The target is retinal rod rhodopsin-sensitive cGMP 3',5'-cyclic phosphodiesterase subunit delta.

Target sequence: MSSDEDRAKEILKGFRLNWMNLRDAESGKVLWQGTDDLSMPEVEHEARVPKKILKCKAVSRELNFSSAEQMEKFRLEQKVYFKGQCLEEWFFEFGFVIPNSTNTWQSLIEAAPESQMMPANVLTGNVVIETKFYDDELLVSTSKVRLFYV

Starting minibinder: QGPSQFAPIQALFEAKRRKDAGEDEEALLEESLRRLREASSQEYPLPNGGYARMRFSEENFIKLFREIMAQ

Computed backbone of the complex, before any changes:
């Protein structure tokens, strides 16, 4: 609907991903930090992450974002594509967003039981993360990030 | 503990290694699906409130599983 489209554009205009950390949850060491706004829909983004992150038992993903607009239920839907096939989908719910706020959203992501044996050369360049940013049922943005393990 | 990432991809390569070692392809598929179904739809509370949940694509997994096993 046109009013939904207008609201989505208004939210996106006032929204920015300021930075993201990928932190080894055991050591507390930040292994990767990105400062590009990966929510921007116009390009396929690239992220070059250290391959040693695949050996972590758990990774803390820390997203810092700002929003001029209030959101009732900010959430993400992420599809993980491997060689063009969507194999898994993730749903992350943040919740209520105060207008004109800056927030840090922490998600703890664990390795699958045998992830220490997953080769970086199989994954690198073959994984695309499609993220849909929502306020409840209102789609605000769709973005894509291709992962390289370096 | 939080949700696990890349479990379907890992299951594909584990199954391929085990098939190459002589295990039955159909048994491997059923074991993989059973594990992935159990991981799906569980909600994981996040440290600052909110939730995470994972779901895998069973149809796409089976499709890719068969393609990989035919190699």
């Amino acid at each position: 609907m046109s009013s939904d489209e207008d609201r989505a554009k208004e939210i996106l205009k006032g929204f920015r991903l300021n930075w993201m950390n990928l932190r080894d949850a055991e050591s507390g060491k930040v292994l990767w930090q990105g400062t590009d706004d990966l929510s921007m829909p116009e390009v396929e983004h690239e992220a070059r992450v250290p391959k040693k992150i695949l050996k972590c038992k758990a990774v803390s993903r820390e997203l810092n974002f700002s929003s001029a607009e209030q959101m009732e239920k900010f959430r993400l839907e992420q599809k993980v594509y491997f060689k063009g096939q969507c194999l898994e989908e993730w749903f992350f719910e943040f919740g209520f967003v105060i207008p004109n706020s800056t927030n840090t959203w922490q998600s703890l992501i664990e390795a699958a039981p045998e992830s220490q044996m997953m080769p970086a050369n199989v994954l690198t360049g073959n994984v695309v993360i499609e993220t849909k940013f929502y306020d409840d049922e209102l789609l605000v943005s769709t973005s894509k990030v291709r992962l390289f393990y370096v | 503990q939080g949700p696990s990432q890349f479990a379907p991809i890992q299951a594909l390569f584990e199954a391929k290694r085990r098939k190459d070692a002589g295990e039955d392809e159909e048994a491997l598929l059923e074991e993989s699906l059973r594990r992935l179904r159990e991981a799906s739809s569980q909600e994981y509370p996040l440290p600052n409130g909110g939730y995470a949940r994972m779901r895998f694509s069973e149809e796409n997994f089976i499709k890719l599983f068969r393609e990989i096993m035919a190699q």

All structures and outcomes here come from computation rather than laboratory measurement.

## Trial 1

Binder loop residue Q1 rests against target E110, while strand residue S57 contacts target L87 and hydrogen-bonds with it, backbone to backbone. What do Q1R and S57N do?

Prediction: The variant outperforms the start in silico, and both substitutions are kept. R1 only grazes target E110, and N57 preserves both interactions, so the contacts leave the gain unexplained.

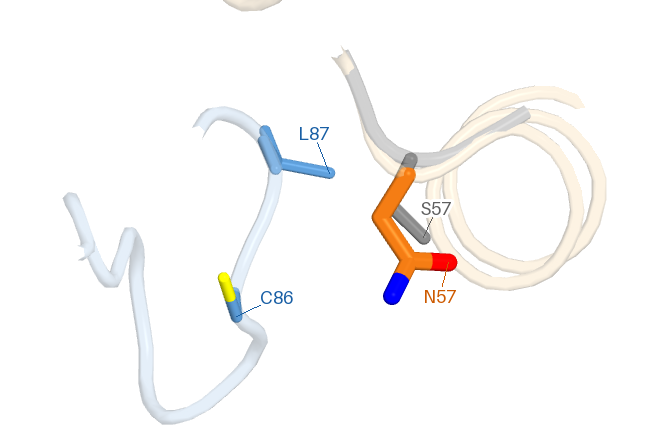
S57N beside target C86 and L87, with the old side chain gray, the new one orange and target residues blue. The close-ups each come from a single predicted structure, whose polar contacts are dashed; only those that persist from model to model count as bonds in the text.

## Trial 2

Binder strand residue L46 touches target S107, strand residue M54 meets target E88 and W90, and helical F61 grazes target L87. How do L46Y, M54Q and F61Y fare?

Prediction: Predicted affinity is about the same, and none is kept. Y46 adds a hydrogen bond to the target's L108 backbone and Q54 one to target E88. These bonds may merely replace bonds to water.

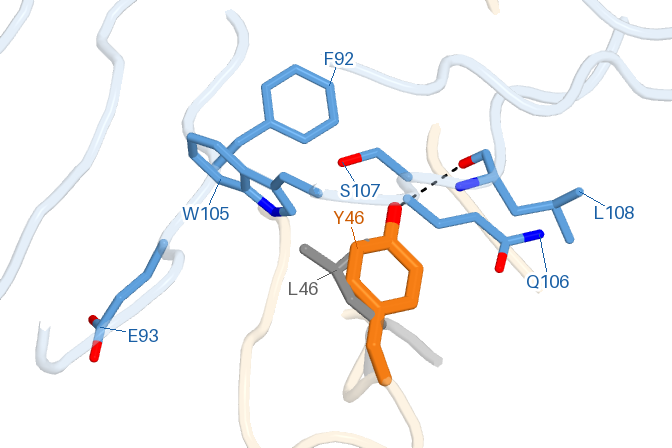
L46Y near target S107 and L108.

## Trial 3

In the binder's first helix, I9 contacts target F82, M118 and L123, L12 brushes target L87, and F13 meets target F82 and V122. What follows from I9Y, L12R and F13V?

Prediction: Predicted affinity decreases sharply, and all are dropped. The binder shifts: Y9 meets target L87 and M118, V13 has no stable partner, and N57 loses its backbone bond. The altered helix face probably fits this hydrophobic patch poorly.

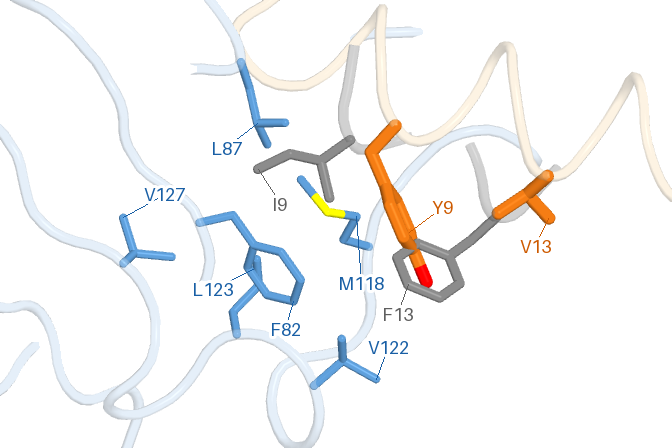
I9Y and F13V near target F82, M118, V122 and L123.

## Trial 4

Binder helix residue E14 has no consistent contact, and loop residue N48 skims target W105 and Q106. Do E14D and N48S matter?

Prediction: Modelled affinity hardly moves, and neither is kept. D14 reaches target Q116, and S48 hydrogen-bonds to the target's Q106 backbone. Binder F6 loses target L123, perhaps offsetting these gains.

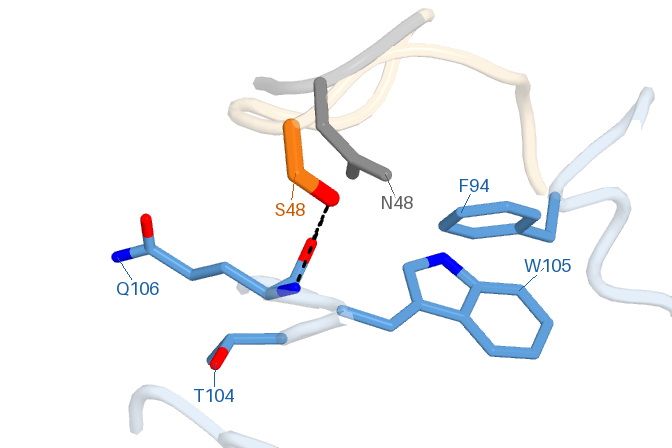
N48S near target W105 and Q106.

## Trial 5

Binder loop residue F6 nestles against target V80, L123 and V127. Strand residues R55 and N57 pair with the target backbone at E89 and L87, and R55 also touches target F91. What about F6I, R55K and N57L?

Prediction: This variant is predicted to bind more weakly and is discarded. I6 makes only glancing contacts, K55 loses target F91, and L57 adds target C86. Strand pairing survives, so lost side-chain packing is a plausible cause.

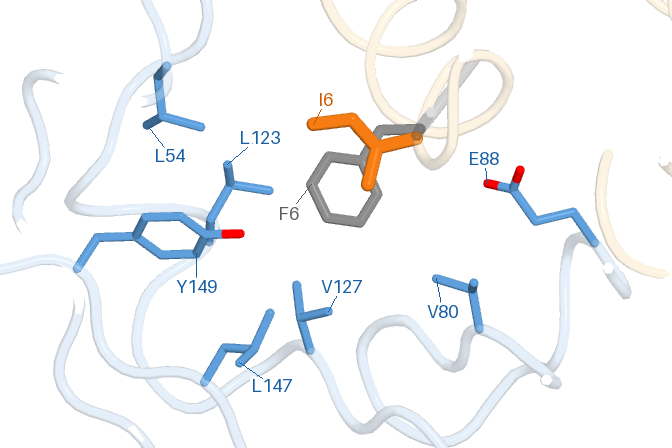
F6I among target V80, L123 and V127.

## Trial 6

Binder F6 sits among target V80, L123 and V127, while strand residue A52 touches target F92. What happens with the larger side chains of F6W and A52L?

Prediction: Predicted affinity is much lower, and both are dropped. Of those three hydrophobic partners, W6 retains only V127, while L52 adds target W90. Binder L46 and P47 lose contacts, suggesting that extra bulk disturbs the fit.

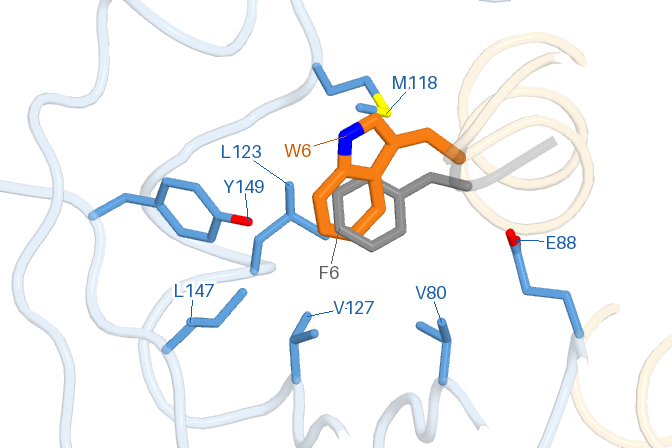
F6W among target V80, L123 and V127.

## Trial 7

On the binder's strands, L46 contacts target S107, and F56 skims target L87 and E88. How do L46I and F56Y compare with the best design so far?

Prediction: The variant performs similarly in silico and is not adopted. I46 loosens its contact with target S107 while Y56 settles against target E88, possibly an even trade.

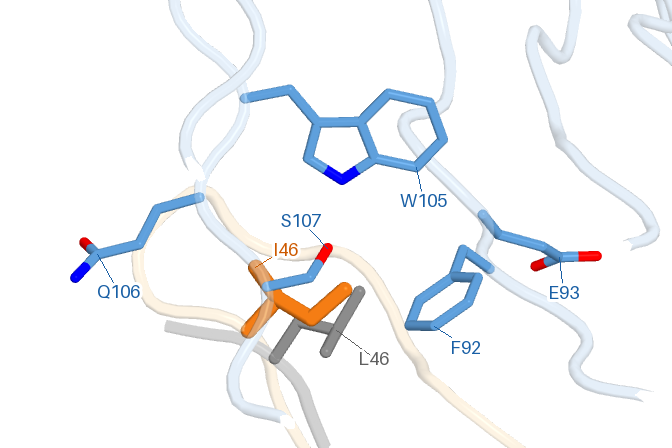
L46I near target W105, Q106 and S107.

## Trial 8

In the binder's second strand, A52 meets target F92, and F56 lightly touches target L87 and E88. What do A52G and F56R change?

Prediction: Expected affinity stays roughly level, and neither is kept. Both new residues only graze the target. Binder L46 picks up target F92, which may compensate for the missing methyl group.

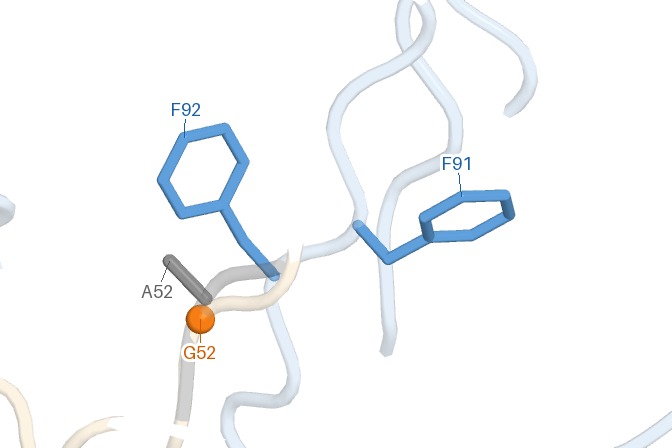
A52G beside target F91 and F92.

## Trial 9

Binder helix residue L12 brushes target L87, and strand residue L46 leans on target S107. What is the effect of L12K and L46V?

Prediction: The variant is expected to be a far weaker binder and is discarded. No reliable bound arrangement emerges, so contacts cannot explain why. A charge at position 12 might disturb the binder's fold, consistent with trial 3, but neither trial isolates it.

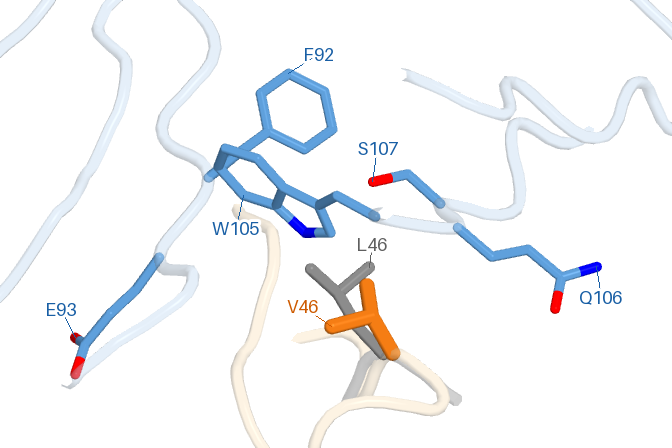
L46V near target F92 and S107.

## Trial 10

In the binder's first helix, P8 touches target L87 and E88, and I9 meets target F82, M118 and L123. Loop residue N48 skims target W105 and Q106. How do P8A, I9L and N48S fare?

Prediction: Predicted affinity increases, and all are carried forward. The A8 and L9 backbones hydrogen-bond to target E88, L9 adds target L87, and S48 bonds to the target's Q106 backbone. Binder Q5 gains bonds to target R61, Q78 and W90, though G2 and F6 lose backbone bonds. Replacing proline frees a backbone NH, which may help the helix's start engage the acidic target E88.

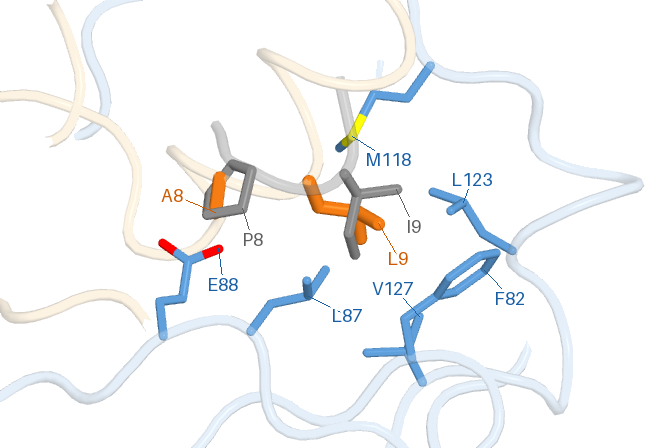
I9L and P8A near target F82, L87 and E88.

## Trial 11

Binder helix residue A8 lies against target L87 and E88, while strand residue L46 touches target F92 and S107. What follows from A8K and L46P?

Prediction: The variant greatly underperforms in silico and is dropped. Its placement on the target is uncertain, leaving no contacts to interpret. Proline may disrupt the strand, or lysine may crowd the helix's start.

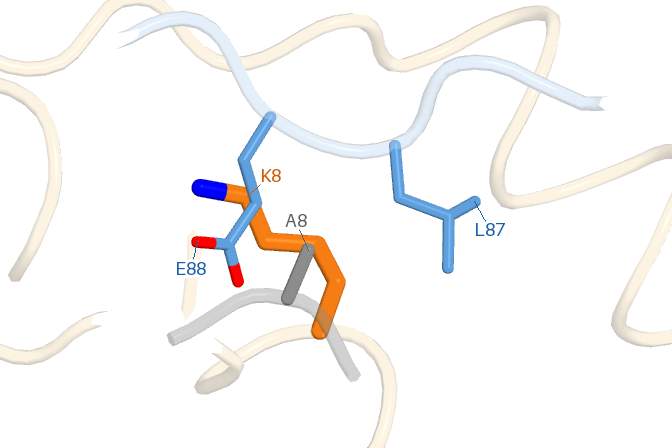
A8K beside target L87 and E88.

## Trial 12

Binder helix residue R17 grazes target S115 and M117, and strand residue M54 rests on target W90. What do R17M and M54E do?

Prediction: Predicted affinity is far lower, so neither stays. M17 reaches target Q116, but E54 scarcely contacts target W90, and binder Q5 loses its bonds to target R61, Q78 and W90. Since neutral Q54 is tolerated in trial 2, a negative charge near target E88 and E89 may be responsible.

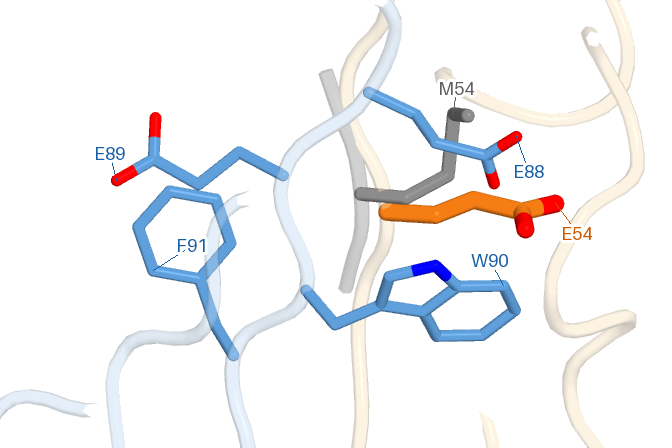
M54E near target E88, E89 and W90.

## Trial 13

Binder loop residue G2 brushes target E110, and helical Q10 contacts target M118. What comes of G2E and Q10T?

Prediction: Predicted affinity decreases, and both are dropped. E2 gains contact with target L108 and a backbone bond with target E110, but T10 largely withdraws from target M118. Short, branched threonine may suit both that contact and the helix less well.

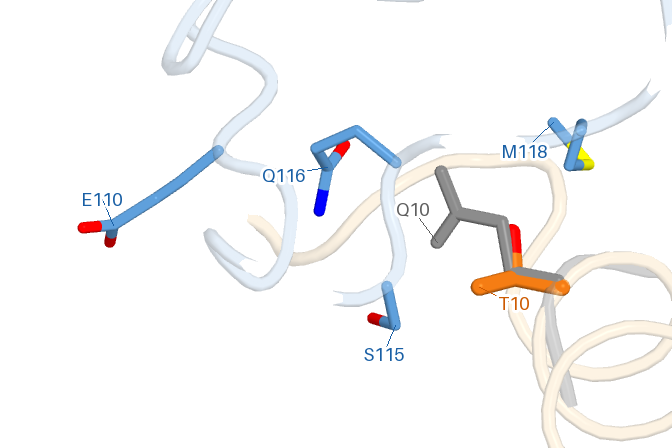
Q10T near target Q116 and M118.

## Trial 14

Binder strand residue Y51 pairs with the target's E93 backbone, and L64, in the third helix, contacts target F82, Q85 and L87. What happens with Y51T and L64V?

Prediction: This variant is predicted to bind more tightly and becomes the best design so far. Both positions keep their partners, and binder L9 loses target M118, so contacts do not explain the gain. Threonine's preference for strands might contribute.

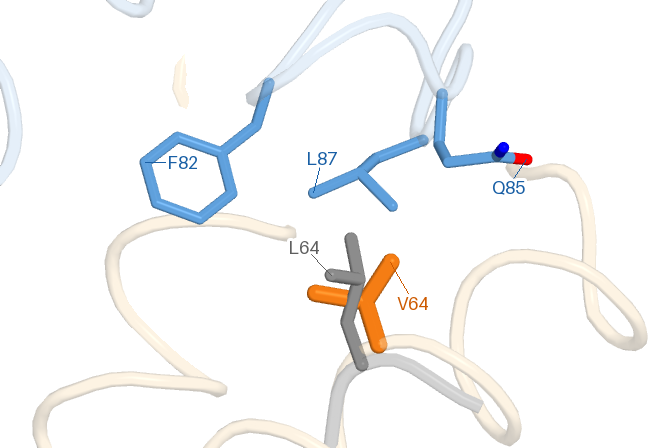
L64V beside target F82, Q85 and L87.

## Trial 15

Binder loop residue Q5 hydrogen-bonds to target R61, Q78 and W90, and helical E14 to target Q116. How do Q5M and E14D fare?

Prediction: Computed affinity is essentially unchanged, and neither is kept. M5 nestles among target Q78, V80, W90 and I129, retaining its backbone bond, while D14 only grazes target E114. Hydrophobic packing may make up for the lost side-chain hydrogen bonds.

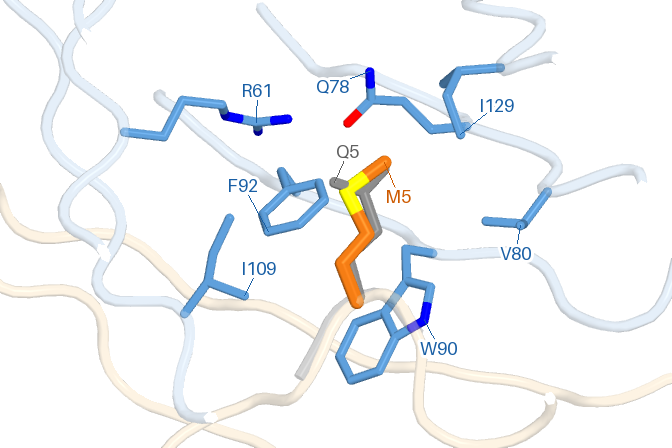
Q5M among target R61, Q78, V80 and W90.

## Trial 16

On the binder's helices, F13 contacts target F82, P119, V122 and L123, while I68 skims target F82. Strand residue A52 meets target W90 and F92. What about F13M, A52V and I68W?

Prediction: The variant is expected to be a weaker binder and is discarded. M13 touches only target M118 and P119, V52 keeps the same partners, and W68 reaches target M118 and V122. Binder Q5 trades its hydrogen bonds for backbone pairing with target E110. Losing F13's ring may contribute, as in trial 3.

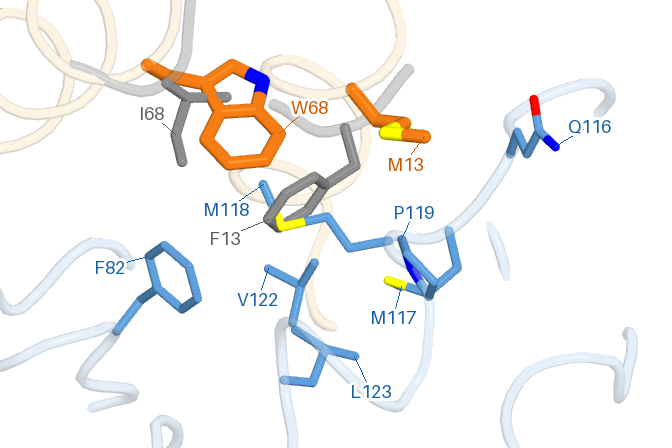
F13M and I68W near target F82, M118, P119 and V122.

## What the predictions favor

The best design overall carries Q1R, P8A, I9L, N48S, Y51T, S57N and L64V. Its predicted affinity is far higher than the start's, and its interface is confidently modelled.

Final sequence: RGPSQFAALQALFEAKRRKDAGEDEEALLEESLRRLREASSQEYPLPSGGTARMRFNEENFIKVFREIMAQ

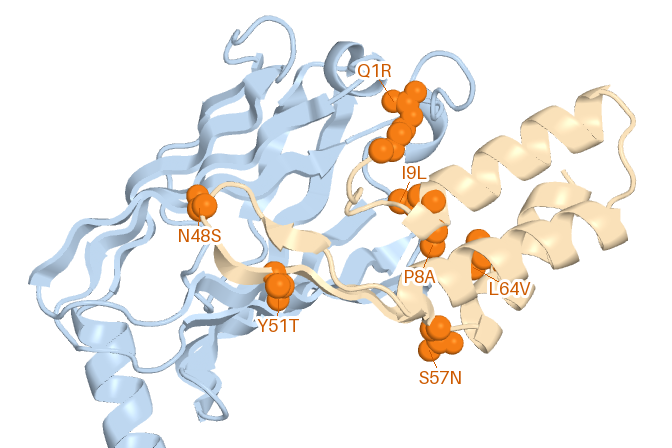
The final complex, with the target pale blue, the binder pale orange and side chains that differ from the start as orange spheres.

The predictions favor a binder strand whose positions 51, 53, 55 and 57 pair with the target backbone from E93 to L87. They also favor a helix that offers the backbone of positions 7 to 9 to target E88, with a small alanine at 8.

Binder F6 suits the hydrophobic site around target V80, while L9, F13 and V64 gather around target F82. Binder position 5 accepts hydrogen-bonding glutamine or hydrophobic methionine, and position 54 appears to prefer a neutral side chain against target W90.

Because substitutions come in groups, the cautions are inferences: avoid replacing binder F6 or F13, placing bulky residues at 8 or 9, shortening Q10, or introducing positive charge at 12, negative charge at 54 or proline at 46.